The target was the probable U2 small nuclear ribonucleoprotein A' of a nematode, a spliceosome protein. Its site was a largely hydrophobic helix near the C-terminus, together with a positively charged loop and a neighboring helix.

Target sequence: MVRLTSELIDDSKQYINAVNDRELNLRGCKIPAIENLGGTRNQFDTIDFTDNDIRKLDNLPTLSRLRSLLFHNNRIQQIQPTIGNALPGLTMLILTNNNICELGDLEPLASLPKLEYLSLIGNPVVHKPQYRLFVIFKMPQVRVLDFKRVRLAVRMFFYSLHRLVFSTHSIQGG

Starting minibinder: MKFLEEYEKLPPGTDSEELFEKAYEEVMELPGKEGLKALARLAKIYLRQDPDLEEEEREFVEWFIKFVEKLIEEMDN

All structures here were computer models, and every effect on binding was predicted from them rather than measured. Mutations belong to the 77-residue binder, and residues numbered above 100 belong to the target.

The first mutant was D15L+Y46F+E57D. Loop residue D15 grazed target R149, Y46 lay against A153 and F157, and E57 paired with R132 while touching I136 and V154. Swapping these in gave a stronger predicted binder, which became the current lead. L15 made no lasting contact, and D57 kept only R132. F46 added R151 and V154, so dropping the hydroxyl may have let the ring settle into this greasy patch.

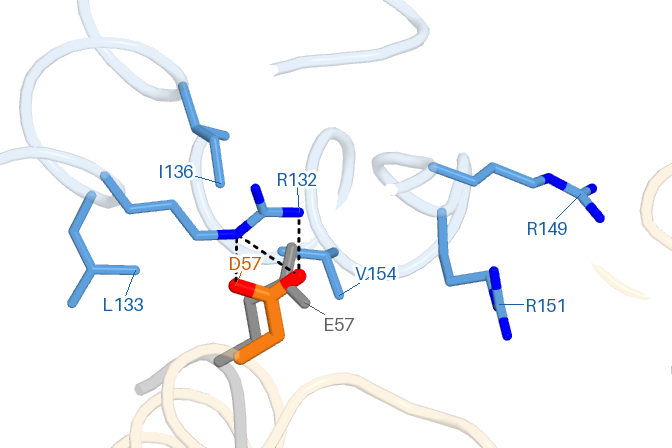
E57D near target R132, I136 and V154, with the old side chain gray, the new one orange and the target blue. In every panel, a dashed line is a polar contact in that particular model; the text counts only contacts that most of the models share.

Next came Y24F+P31N+D57E. Y24 hydrogen-bonded to target S160 and the M156 backbone, P31 stood clear, and D57 held R132. Think of this set as neutral for predicted binding; the lead stayed. F24 lost the hydrogen bonds but still leaned on both residues, while E57 regained I136 and V154. The effects may have been small or may have cancelled.

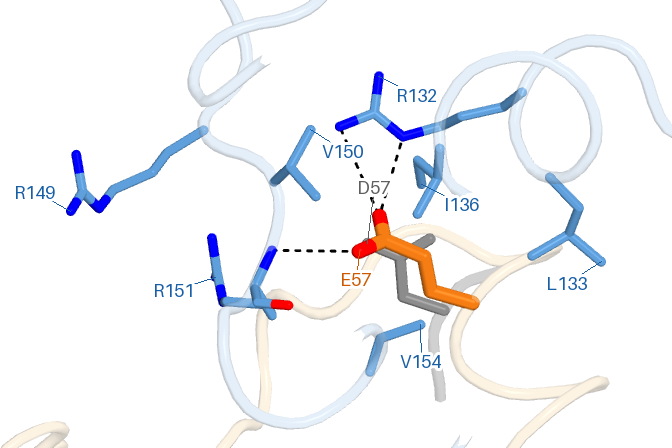
D57E beside target R132, I136, R151 and V154.

L39K+D57S+F64L changed the R132 partner and two helical residues around target F157, with F64 also touching S160 and L161. In the model, this left the binder worse at binding. K39 lost F157, S57 lost the salt bridge, and L64 no longer reached S160. Thinner hydrophobic cover and the missing charge pair were both plausible causes.

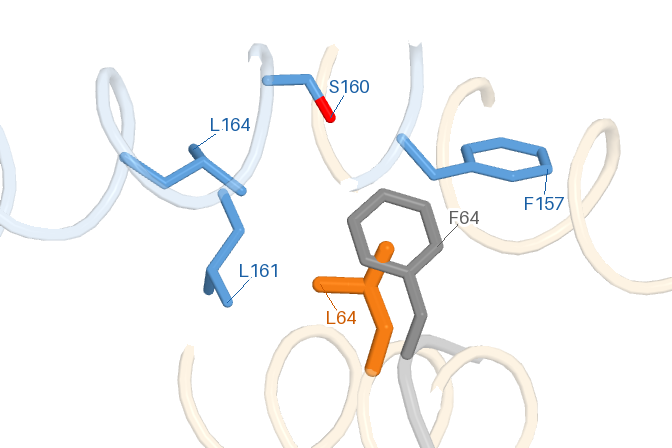
F64L facing target F157, S160, L161 and L164.

In L42M+D50E+D52M, L42 had skimmed target F157, while in the following loop D50 formed a salt bridge with R151 and D52 brushed it. The binder ended up weaker in the prediction. Both methionines stayed marginal, and E50 kept the bridge but lost its close packing. Perhaps a longer side chain fitted poorly there.

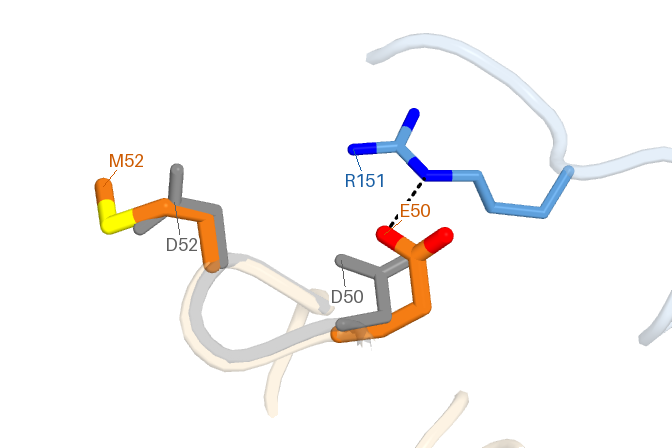
D50E and D52M around target R151.

D50S+E56P+D57E altered the acids paired with target R151 and R132, plus E56, which rested on R132 and L133 near the start of helix 4. This was a predicted upgrade and became the current lead. S50 hydrogen-bonded to R151, P56 kept its neighbors, and E57 again reached I136 and V154. Proline may have steadied the start of the helix. D57E had already appeared in a neutral mutant, hinting that the other mutations mattered.

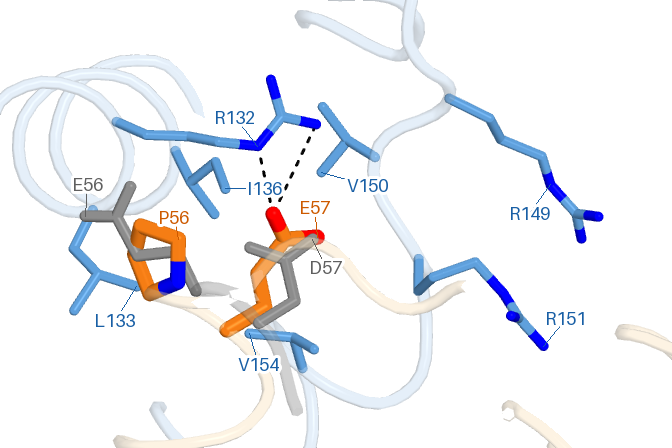
D57E and E56P next to target R132, L133, I136 and V154.

E17Y+E57S+L71Q replaced residues touching target L152, the R132 patch and L164, respectively. Modelled binding was far worse, and no reliable bound arrangement emerged, so there were no new contacts to read. Serine had now twice replaced the acid at 57 in a losing mutant, suggesting that R132 needed its partner.

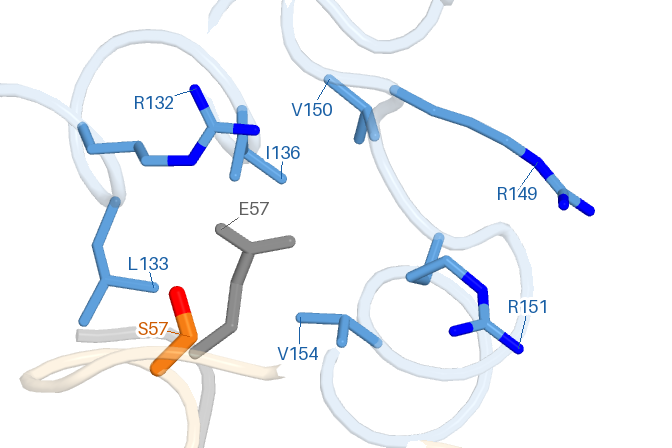
E57S overlaid on the lead's pose, near target R132, I136 and V154.

E17D+L71F+E74Q revisited the contacts with target L152 and L164 and changed E74, which lay outside the interface. The swap produced a stronger predicted binder and a new lead. D17 formed a salt bridge with R151 and a hydrogen bond to the L152 backbone, while binder L15's backbone also bonded to R151. F71 stayed on L164 and Q74 remained free. The shorter acid seemed to organize a polar network, though it was not tested alone.

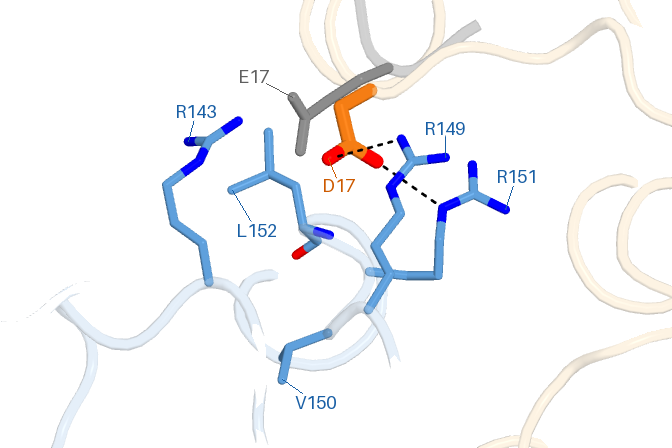
E17D beside target R149, R151 and L152.

Then came F20Y+A43F+E54P. F20 covered target A153, M156 and F157, A43 sat against F157, and E54 paired with K148. Think of this as a large downgrade in predicted binding. Y20 and F43 hardly reached the target, P54 lost the salt bridge, and binder L39 and F60 shed contacts too. Extra bulk around F157 probably pried the surfaces apart.

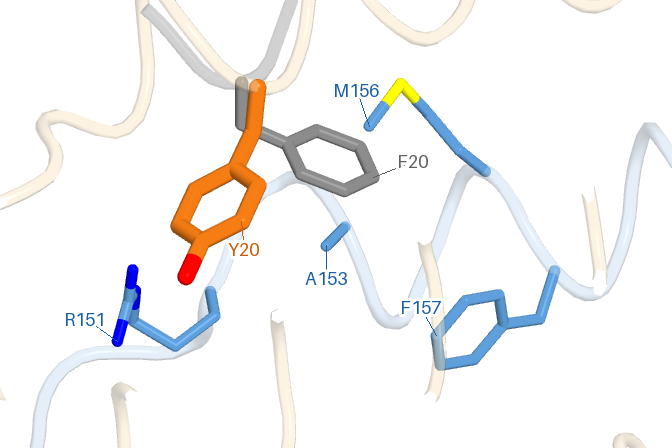
F20Y near target A153, M156 and F157.

F20Y+M28Y+P56E changed the same phenylalanine, along with M28, which grazed target S160 and R163, and P56, beside R132 and L133. In the model, binding again came out far worse. Y28 reached R163 and E56 gained backbone hydrogen bonds, but Y20 kept only A153. Tyrosine's second poor showing suggested that this hydrophobic spot could not accommodate a hydroxyl.

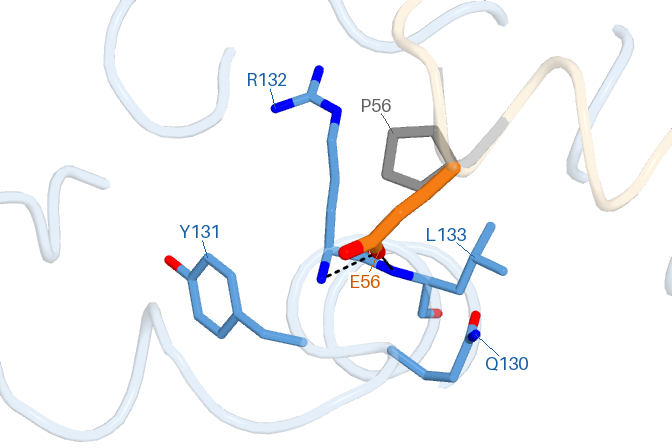
P56E alongside target Q130, R132 and L133.

L15E+D17S+A43K changed both members of the new network at target R151, plus the alanine facing F157. The result was a far weaker predicted binder that the model could not place with confidence. Removing the aspartate and pushing a long, charged lysine into a snug hydrophobic space could each have contributed.

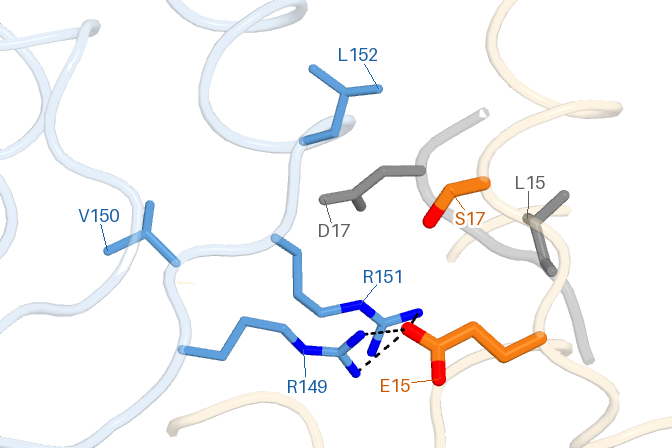
D17S and L15E near target R149, R151 and L152.

In S16Q+Y24K+F64E, S16 had brushed target R151, Y24 had held M156 and S160, and F64 had covered F157, S160 and L161. This was a major computed downgrade. Q16 drifted clear, K24 lost the hydrogen bonds, and E64 lay among F157, F158 and L161. Burying a charge there was probably costly, despite a new bond to the F158 backbone.

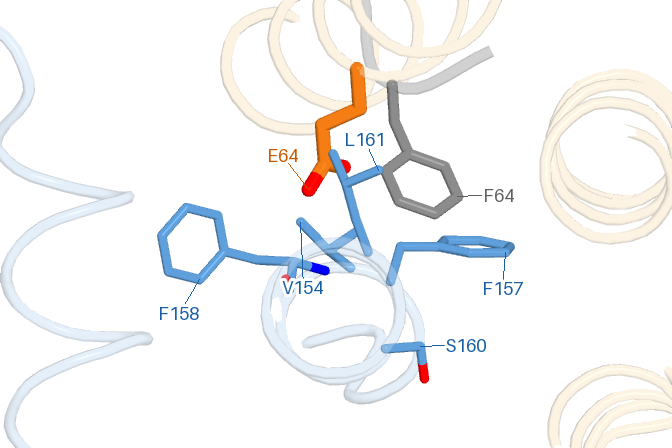
F64E among target F157, F158 and L161.

W63F+Q74E+M75A involved a tryptophan touching target L161 and two residues away from the interface. The model left the binder no better or worse at binding, and the lead stood. F63 still met L161, and the other two stayed free, so a smaller ring apparently sufficed.

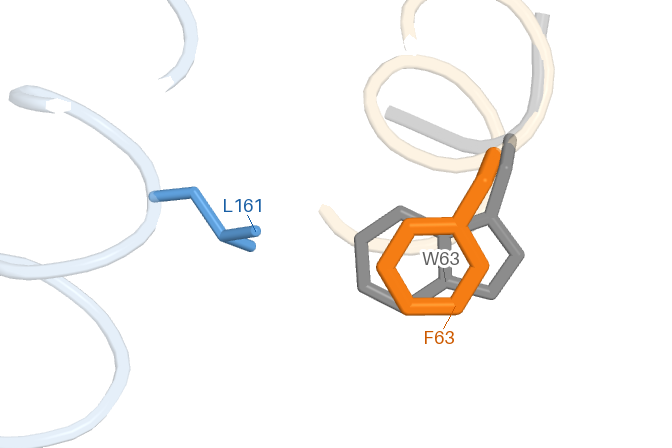
W63F against target L161.

E54P+F60L+F67N targeted the K148 salt bridge and two rings on helix 4. F60 nestled among target L133, V154, F157, F158 and L161, and F67 spanned L161 and L164. These swaps weakened predicted binding. The bridge vanished, L60 lost V154, F157 and L161 while touching F137, and N67 lost L164. Smaller side chains likely left the surface underfilled.

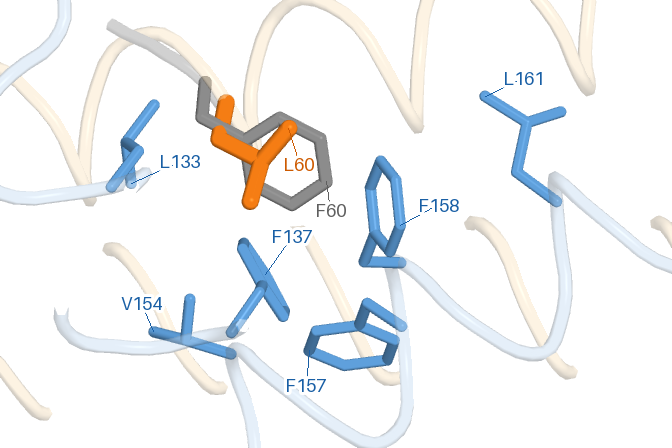
F60L among target L133, F137, V154, F157, F158 and L161.

A43I+F46W+M75F enlarged two neighbors of target F157 and the uninvolved M75. Count it as a predicted downgrade. F75 found I171 and I43 kept F157, but W46 lost V154 and binder D17 let go of L152. Crowding seemed likely, since every enlargement of A43 had accompanied a loss.

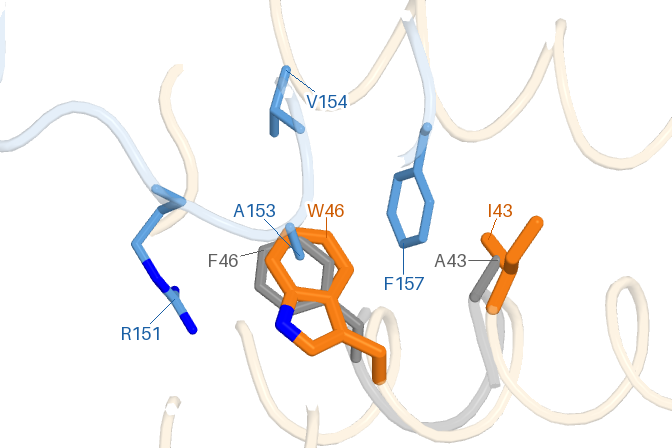
F46W and A43I near target R151, A153, V154 and F157.

Y24V+F71M+Q74M changed the ring on target M156 and S160, the ring on L164, and a free glutamine. Modelled binding was worse. M71 kept L164 and M74 stayed clear, but V24 lost the hydrogen bonds, and binder F20 slipped off M156 and F157. Since phenylalanine had been tolerated at 24, the ring may have mattered more than its hydroxyl.

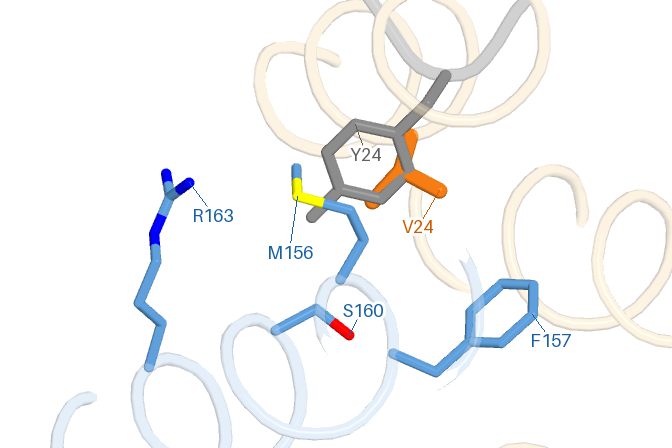
Y24V near target M156, F157 and S160.

D17E+E21R+M75A altered the aspartate bonded to target R151 and L152, E21 beside L152, and the free methionine. The binder ended up with weaker predicted binding. E17 and R21 both touched L152, but the bonds from binder positions 15 and 17 disappeared. M75A had appeared harmless earlier, so the longer acid or the added positive charge near the basic loop was the likelier cause.

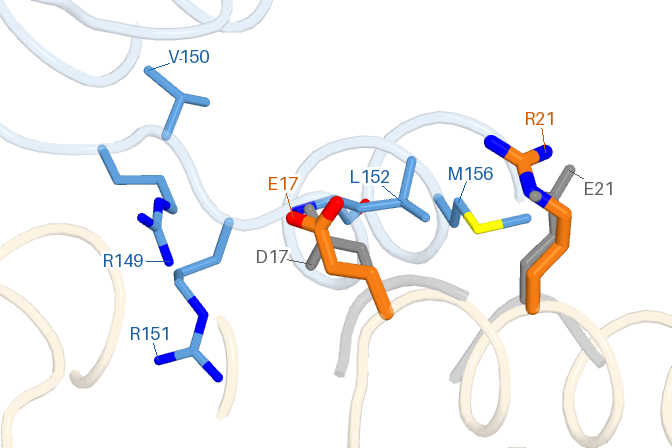
D17E and E21R near target R151, L152 and M156.

The best design overall therefore carried D15L+E17D+Y46F+D50S+E56P+L71F+E74Q, with E57 restored. It had a confidently modelled interface and was predicted to bind far better than the start.

Final sequence: MKFLEEYEKLPPGTLSDELFEKAYEEVMELPGKEGLKALARLAKIFLRQSPDLEEPEREFVEWFIKFVEKFIEQMDN

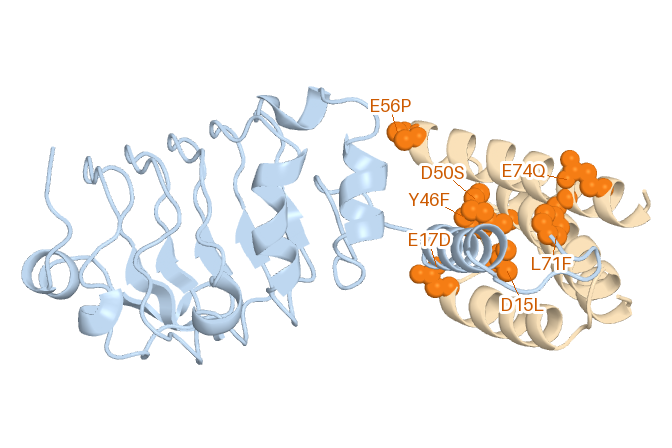
The final complex, with the target pale blue, the binder pale orange and the side chains changed from the start as orange spheres.

Because mutations came in groups, the lessons for individual positions remain inferences. The predictions favored a close hydrophobic fit around target F157, built from binder F20, F46, F60 and F64, with L39 and a small A43 alongside. Aromatic rings at 24, 63, 67 and 71 extended that cover from target M156 to L164. At the basic edge, they favored short D17 and S50 for R151, E54 for K148, and an acid at 57 for R132, next to P56. They disfavored charges in the hydrophobic patch, tyrosine at 20, extra bulk at 43, and trading the central rings for smaller side chains.